Antibody design against a (2Fe-2S) ferredoxin domain-containing protein from Eubacteriales

Target sequence: MRISVCVGSSCHLKGSYDVIEGFKKLIEEYGVEQEVGLEASFCLGHCAEGVTIKIDDEIVTGLKGDNVRKVFEERVLPEVRK

Starting antibody Fv, with heavy (HC) and light (LC) chains each numbered sequentially: VH: EVQLVESGGGLVQPGGSLRLSCAASGYTDDDDYSHWVRQAPGKGLEWVARVLPSSGSASYNQKFKGRFTLSVDNSKNTAYLQMNSLRAEDTAVYYCARDFLAWWGQGTLVTVSS VL: DIQMTQSPSSLSASVGDRVTITCRSSQSVRIKGGLYQLHWYQQKPGKAPKLLIYTADLLVSGVPSRFSGSGSGTDFTLTISSLQPEDFATYFCSQSGTYPTTFGQGTKVEIK

The predicted pose of the binder on its target:
């Protein structure tokens, strides 16, 4: 499973680093380093509402430092614990 | 996706001047710095300067001692690098780049020779 | 300015080999948390650099998974797990933590 975080030059860059750090901490916390890969993407558009990510082929918008855990636990963990 | 096209390179005598252009298409984020990076033949990469198109605010590698000036023309989505008092050591391929140096043009060659 | 020193300056390897390139910064390039403003580029003759690894260890989307980055503090590594013919190129590290942005001198990878 791959999570791509948008790191484009828009005003969301400060939010992108918080999202990356949050996912890194969660991957370590749940011990899923072998199941989840984290990537960078240079996104054009869709960043007005927060950080955009891609979970495999699905676009998820509106991430910020304070909702990274919820997105990870709802969208990532169920797929890697099957 | 952004496409970057440099132009304005060529042969110039020492002490001369040249203006390079970086035309961008397909991307309109005016909070994205336009950068110039150069590479002398067979050598490494050297950051030259950057300008923010929304404000015209620029910063420069101090190595160039004020010889280079950046400007923008937002009506043409183009950034300019004005190079003055050129020296032989300024001979290089000059690239423009954007988005934290993720997107690069193909470069334009500047040769400074008698 | 922050100096970036790469090792080795060049290497020869066979297709399928594991290749490791190191980069050392003269000062820390750490920003917040465990993130480092340290990046890796590939450059082929006559072409512009291509970004491979962002912030030390994040693979850029679309780059083959045989490329990986690691490191912390001032010491960083680019690894190619199984060298392919298209990986014949020069590789540069760079830092963007402090302006001016600076680049390593490059590592030329040649196929035996």
């Amino acid at each position: 499973m791959r999570i791509s975080v948008c790191v484009g030059s828009s005003c969301h860059l400060k939010g992108s680093y918080d999202v990356i750090e949050g996912f890194k901490k969660l991957i370590e916390e749940y011990g899923v380093e072998q199941e989840v890969g984290l990537e960078a993407s240079f996104c054009l558009g869709h960043c007005a509402e927060g950080v955009t990510i891609k979970i495999d082929d699905e676009i998820v918008t509106g991430l910020k430092g304070d909702n990274v855990r919820k997105v990870f636990e709802e969208r990532v963990l169920p797929e890697v614990r099957k | 996706e952004v496409q970057l096209v440099e132009s304005g390179g060529g042969l110039v005598q020492p002490g001369g001047s040249l203006r390079l252009s970086c035309a961008a298409s397909g991307y309109t984020d005016d909070d994205d710095y336009s950068h110039w990076v150069r590479q002398a033949p067979g050598k490494g990469l050297e950051w030259v300067a950057r300008v923010l198109p929304s404000s015209g605010s620029a910063s420069y590698n101090q190595k160039f001692k004020g010889r280079f000036t950046l400007s923008v023309d937002n009506s043409k989505n183009t950034a300019y690098l004005q190079m003055n008092s050129l020296r032989a050591e300024d001979t290089a391929v000059y690239y423009c780049a954007r988005d934290f140096l993720a997107w690069w043009g193909q470069g334009t060659l500047v040769t400074v020779s008698s | 300015d922050i100096q970036m020193t790469q090792s080795p300056s060049s290497l020869s390897a066979s297709v399928g080999d594991r290749v490791t390139i190191t980069c050392r910064s003269s000062q820390s390039v750490r920003i917040k948390g465990g993130l480092y403003q340290l990046h890796w580029y590939q450059q082929k003759p006559g072409k512009a650099p291509k970004l491979l690894i962002y912030t030390a260890d994040l693979l850029v989307s679309g780059v083959p998974s045989r490329f990986s980055g690691s490191g912390s503090g001032t010491d960083f590594t680019l690894t190619i797990s199984s060298l392919q013919p298209e990986d014949f190129a020069t590789y540069f590290c760079s830092q963007s933590g402090t302006y001016p942005t600076t680049f390593g001198q490059g590592t030329k990878v040649e196929i035996k």

Every structure here is a computed model, and every binding outcome is a prediction rather than a measurement.

1. Q: Is combining HC Y27→Q, F100→G and W103→S neutral for predicted binding? A: No, it is detrimental. In CDR-H3, HC F100 rests against target S9 and F42, and HC W103 against F42. Their small successors hold neither, and HC D99 loses its hydrogen bonds to target S9. HC Q27, in CDR-H1, only grazes target C43. Removing both rings probably leaves F42 poorly covered. The starting design remains the parent.

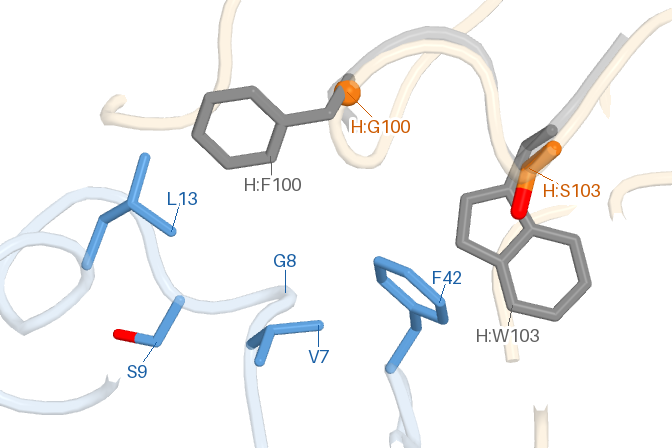
HC F100→G and W103→S near target S9 and F42, with old side chains gray, new ones orange and target residues blue. In every panel, a dashed line is a polar contact in that particular model; the description keeps to bonds found in a majority of the models.

2. Q: With HC D31→H, HC D99→I and LC K32→R, what binding outcome would you anticipate? A: Essentially no predicted change, so the parent stays. HC I99 still touches target F42 but cannot make aspartate's hydrogen bonds to S9, and HC F100 and W103 slip off F42. Meanwhile HC H31 reaches target L13, and LC R32 in CDR-L1 gains packing on target Y17 and salt bridges to D18 and E21. Gains and losses may cancel.

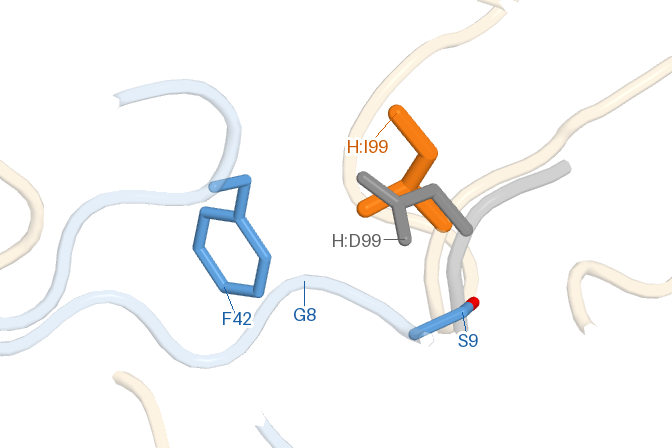
HC D99→I beside target G8, S9 and F42.

3. Q: Are HC F100→Y, LC L35→A and LC L58→F tolerated without loss of predicted affinity? A: No, it falls steeply. LC L35 spans helical target residues Y17, I20 and K24, whereas alanine reaches only Y17, which also loses contact with LC I31 and its hydrogen bond to LC Q37. HC Y100 trades target F42 for H12. LC F58, in CDR-L2, adds target L38, apparently too little to offset the weakened hold on the helix.

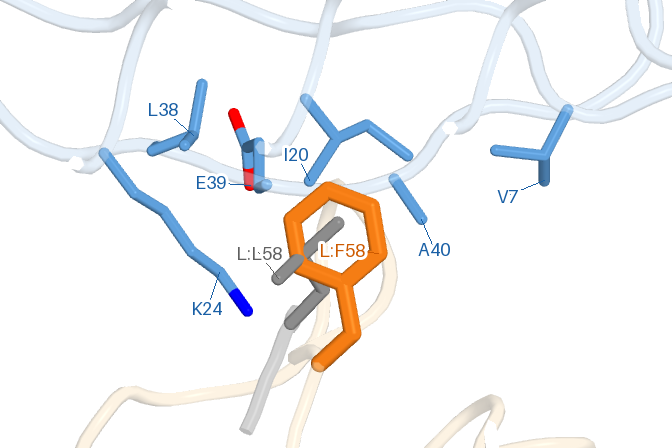
LC L58→F among target I20, L38, E39 and A40.

4. Q: How would you categorise HC D32→H, HC W103→L and LC L35→Y: affinity-enhancing, reducing or neutral? A: Affinity-reducing, by prediction. HC H32 still touches target S9, but both it and HC D99 lose their hydrogen bonds there. HC L103 falls away from target F42. LC Y35 hydrogen-bonds to target E21 and the Y17 backbone while giving up I20 and K24. New polar contacts do not necessarily repay lost packing.

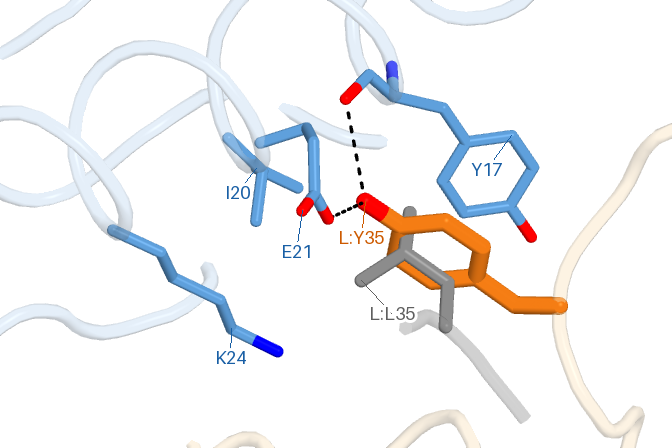
LC L35→Y beside target Y17, I20, E21 and K24.

5. Q: Is the CDR-H1 set HC Y27→P, D31→L and D32→Y neutral for modelled binding? A: No, it is harmful. HC P27 and L31 merely brush the target. HC Y32, like the aspartate, lies against target S9, but hydrogen-bonds to it through its own backbone. These modest differences do not clearly explain the decline.

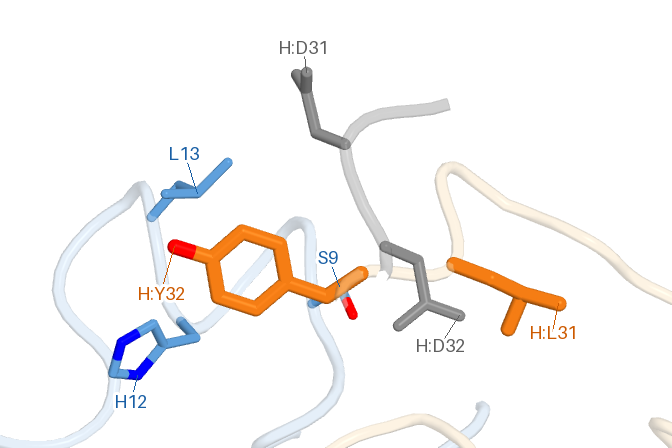
HC D32→Y and D31→L near target S9, H12 and L13.

6. Q: What would you expect from LC G33→K, Y54→K and L58→V? A: A large predicted decline. Framework residue LC Y54 packs against target V7, A40 and F42 and hydrogen-bonds to Y17. Lysine touches Y17 and F42 but loses the rest, plausibly because a flexible, charged chain fits this largely nonpolar patch poorly. The shorter LC V58 misses target I20, while LC K33, like the glycine, scarcely meets target E21.

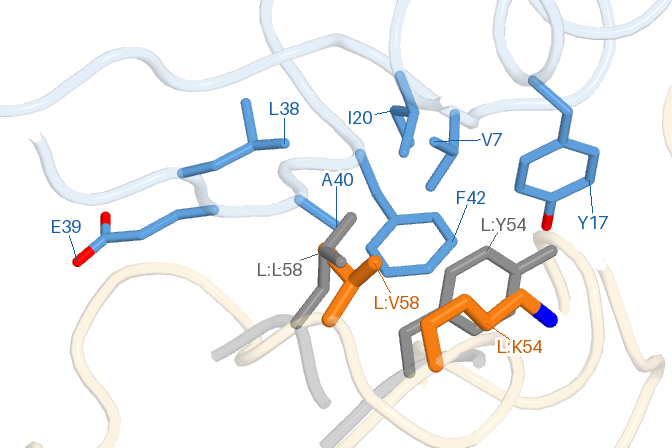
LC L58→V and Y54→K near target V7, Y17, I20, A40 and F42.

7. Q: Can the parent take HC Y27→P, HC F100→M and LC Y54→N without losing predicted affinity? A: No, affinity drops. LC N54 preserves a hydrogen bond to target Y17 but none of the ring's packing, suggesting that this bond alone is insufficient. HC M100 leaves target S9 and F42 for H12, and HC P27 makes no lasting contact. LC I31 and Q37 also let go of target Y17.

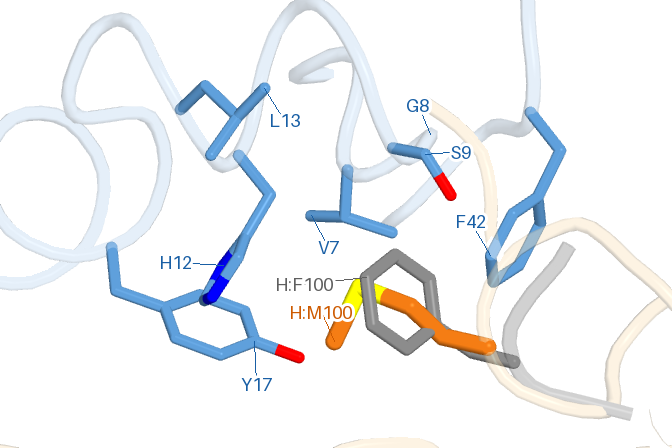
HC F100→M near target S9, H12 and F42.

8. Q: Do LC Y54→F, D57→I and S61→K enhance, reduce or preserve affinity? A: They are predicted to reduce it. LC F54 retains the ring's packing but lacks the hydroxyl that bonds to target Y17. In CDR-L2, LC I57 replaces a salt bridge to target K24 with simple packing, and LC K61 brings positive charge close to target K54. Any of the three could contribute.

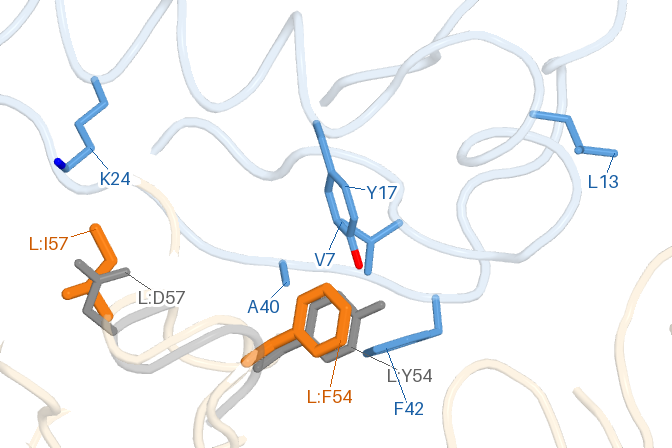
LC Y54→F and D57→I near target Y17, K24 and F42.

9. Q: Are HC A102→L, LC K32→N and LC D57→G neutral together? A: No, they are strongly detrimental to predicted binding. HC L102 touches target F42 as alanine does, but HC F100 and W103 lose that ring, perhaps crowded out. LC G57 forfeits the salt bridge to target K24. Neither lysine nor asparagine at LC 32 engages the target steadily.

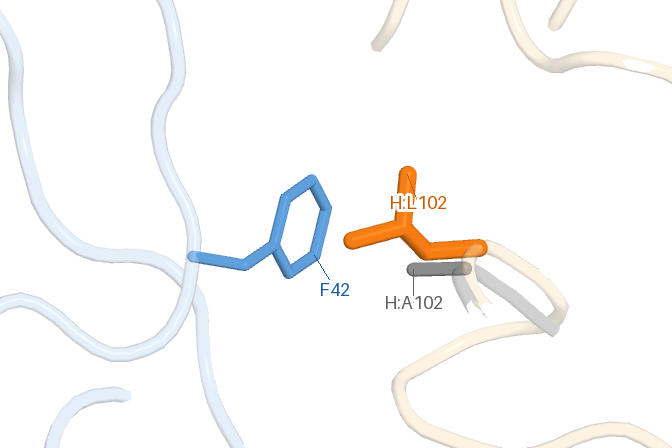
HC A102→L beside target F42.

10. Q: If you try LC K32→R, G33→P and G34→S, what do you anticipate? A: A predicted improvement, and this becomes the parent. These CDR-L1 positions previously do little more than skim target E21. Now LC R32 lies along target Y17 and E21 and forms a salt bridge with D18, while LC P33 packs against E21. LC S34 hydrogen-bonds to E21, and its backbone bonds to E21 and K24. Replacing two glycines may also steady the loop, though the credit belongs to the set.

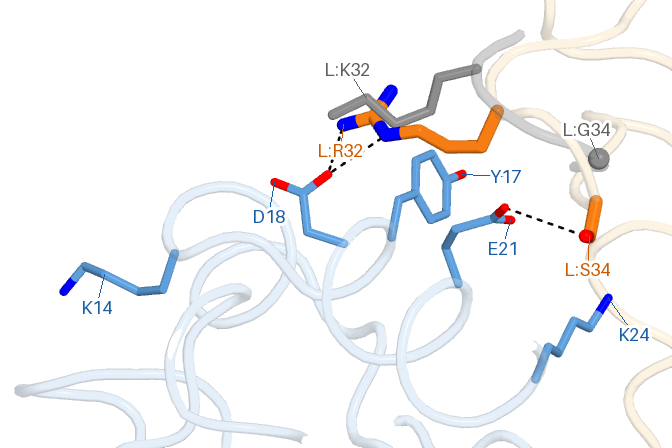
LC K32→R and G34→S facing target Y17, D18, E21 and K24.

11. Q: Does the new parent tolerate HC A102→I, LC R32→T and LC S34→V? A: No, much predicted affinity is lost. Short, uncharged LC T32 keeps target E21 but loses Y17 and the D18 salt bridge. LC V34 packs on the helix yet no longer hydrogen-bonds to E21. HC I102 touches target F42 while HC D99 and W103 lose it, again hinting at crowding.

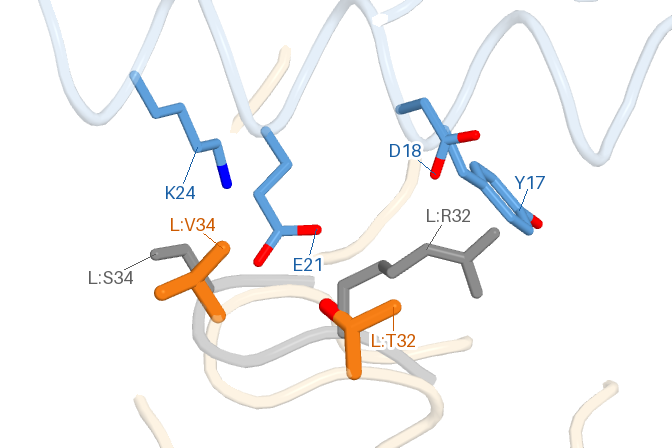
LC S34→V and R32→T near target Y17, D18, E21 and K24.

12. Q: Which category fits HC W103→F, LC D57→E and LC S61→L: enhancing, reducing or neutral? A: Affinity-neutral in the models, so the parent stands. HC F103 still offers target F42 an aromatic ring, and LC E57 maintains the salt bridge to target K24. LC L61 keeps the contact with target S41 and the backbone hydrogen bond to A40, which needs no particular side chain.

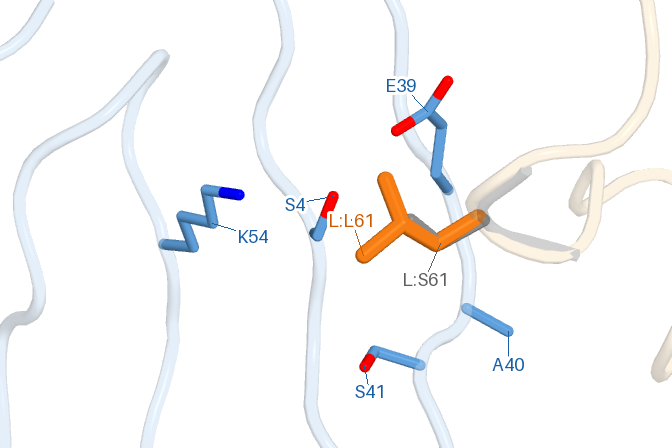
LC S61→L near target E39, A40 and S41.

13. Q: Are HC D29→E, LC L58→I and LC L59→G neutral as far as predicted binding goes? A: Yes, about neutral, and the parent is kept. LC G59 retains the backbone pairing with target A40, and LC I58 adds target K24 and L38 to leucine's contacts. Against that, HC E29 in CDR-H1 loses a hydrogen bond to target S10, and LC Y54 loses its bond to target Y17.

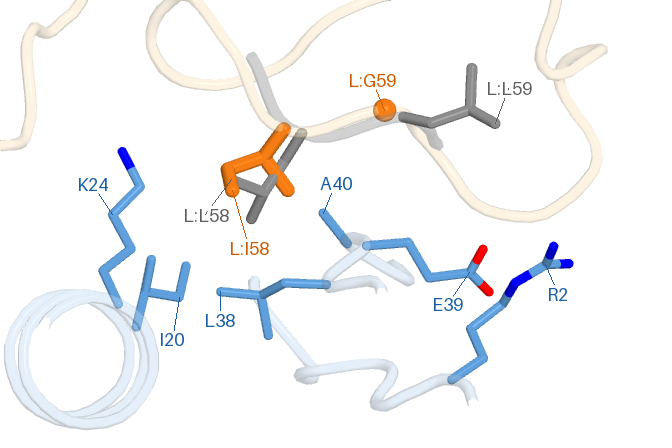
LC L58→I and L59→G near target I20, K24, L38 and A40.

14. Q: What outcome would you anticipate for HC D99→N, HC F100→R and LC Q37→E? A: A predicted improvement, making this the parent. HC R100 gives up target F42 but keeps packing on S9 and H12 and adds hydrogen bonds to H12 and Y17, suiting a long side chain with a polar tip. HC N99 loses one hydrogen bond to target S9, keeps the one to its backbone and gains another to the F42 backbone. LC E37, in CDR-L1, retains the hydrogen bond to target Y17 and adds packing. No replacement's share is isolated.

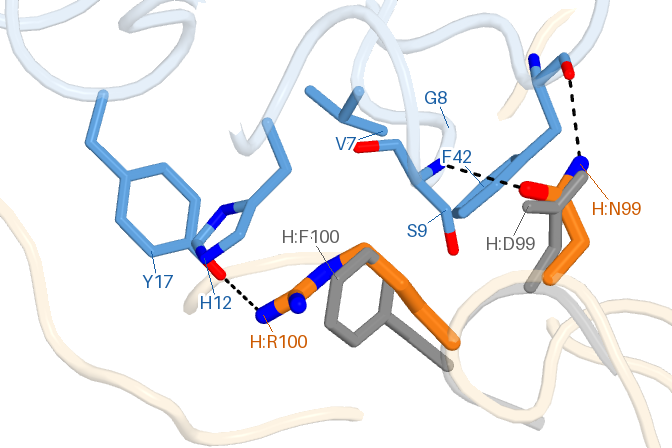
HC F100→R and D99→N near target S9, H12, Y17 and F42.

15. Q: Are HC R100→P, LC E37→D and LC L59→G tolerated without a cost in affinity? A: No, a loss is predicted. HC P100 touches target F42 but abandons S9, H12 and Y17. The shorter LC D37 bonds to target Y17 without packing on it, and LC Y54 loses its bond there. LC G59 again preserves the backbone pairing, so the other two are likelier causes.

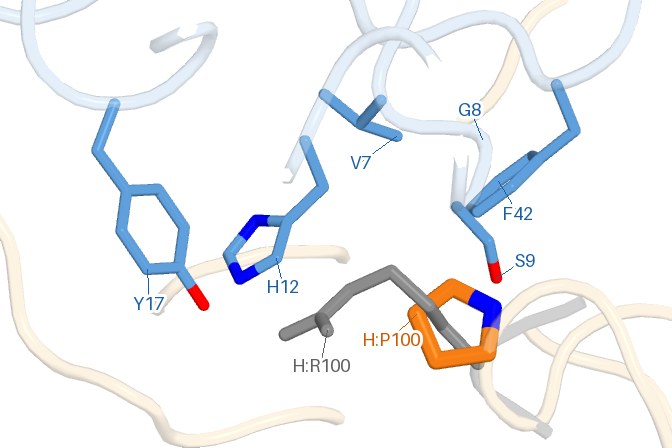
HC R100→P near target S9, H12, Y17 and F42.

16. Q: Are HC R100→L, LC P33→G and LC L59→K affinity-enhancing, reducing or neutral? A: Affinity-reducing, as computed. HC L100 packs on target S9 and H12 but cannot supply arginine's hydrogen bonds. LC G33 hardly reaches target E21, and its neighbours lose contacts with Y17, I20 and K24, consistent with a looser loop. A new salt bridge from LC K59 to target E39 does not rescue the set.

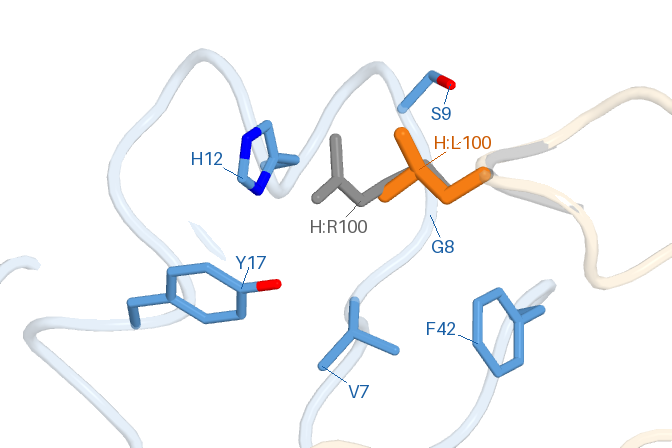
HC R100→L near target S9, H12 and Y17.

The best design overall comes from trial 14 and is predicted to bind better than the start, with a confidently modelled interface. It carries HC D99→N and F100→R with LC K32→R, G33→P, G34→S and Q37→E.

Final sequence: VH: EVQLVESGGGLVQPGGSLRLSCAASGYTDDDDYSHWVRQAPGKGLEWVARVLPSSGSASYNQKFKGRFTLSVDNSKNTAYLQMNSLRAEDTAVYYCARNRLAWWGQGTLVTVSS VL: DIQMTQSPSSLSASVGDRVTITCRSSQSVRIRPSLYELHWYQQKPGKAPKLLIYTADLLVSGVPSRFSGSGSGTDFTLTISSLQPEDFATYFCSQSGTYPTTFGQGTKVEIK

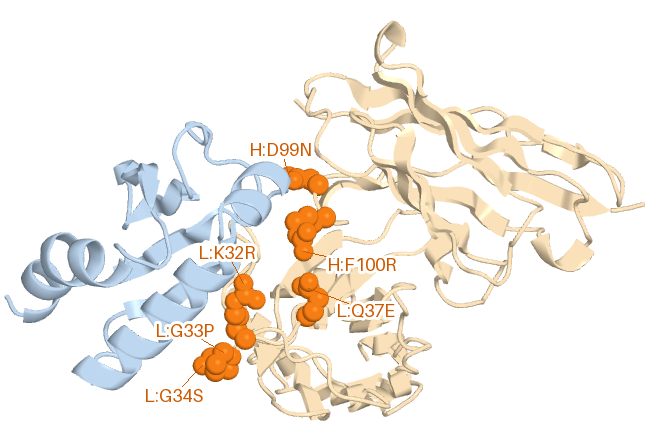
The final complex, with the target pale blue, the binder pale orange and side chains that differ from the start as orange spheres.

What does this target want? Since replacements come in groups, individual preferences remain inferences. Around target F42, the predictions favor tyrosine at LC 54, an aromatic ring at HC 103 and small alanine at HC 102. Near target S9, H12 and Y17, they favor hydrogen-bonding side chains: HC D32, N99 and R100, with LC E37.

Along the target helix from Y17 to K24, they favor LC R32, P33 and S34, leucine at LC 35, and an acid at LC 57 facing K24. Leucine or isoleucine suits LC 58, while LC 59 and 61 hold target A40 through their backbones and allow more variety.

The predictions discourage enlarging HC 102, stripping the ring from HC 103, replacing LC Y54, removing the charge at LC 57, or placing lysine at LC 61 near target K54.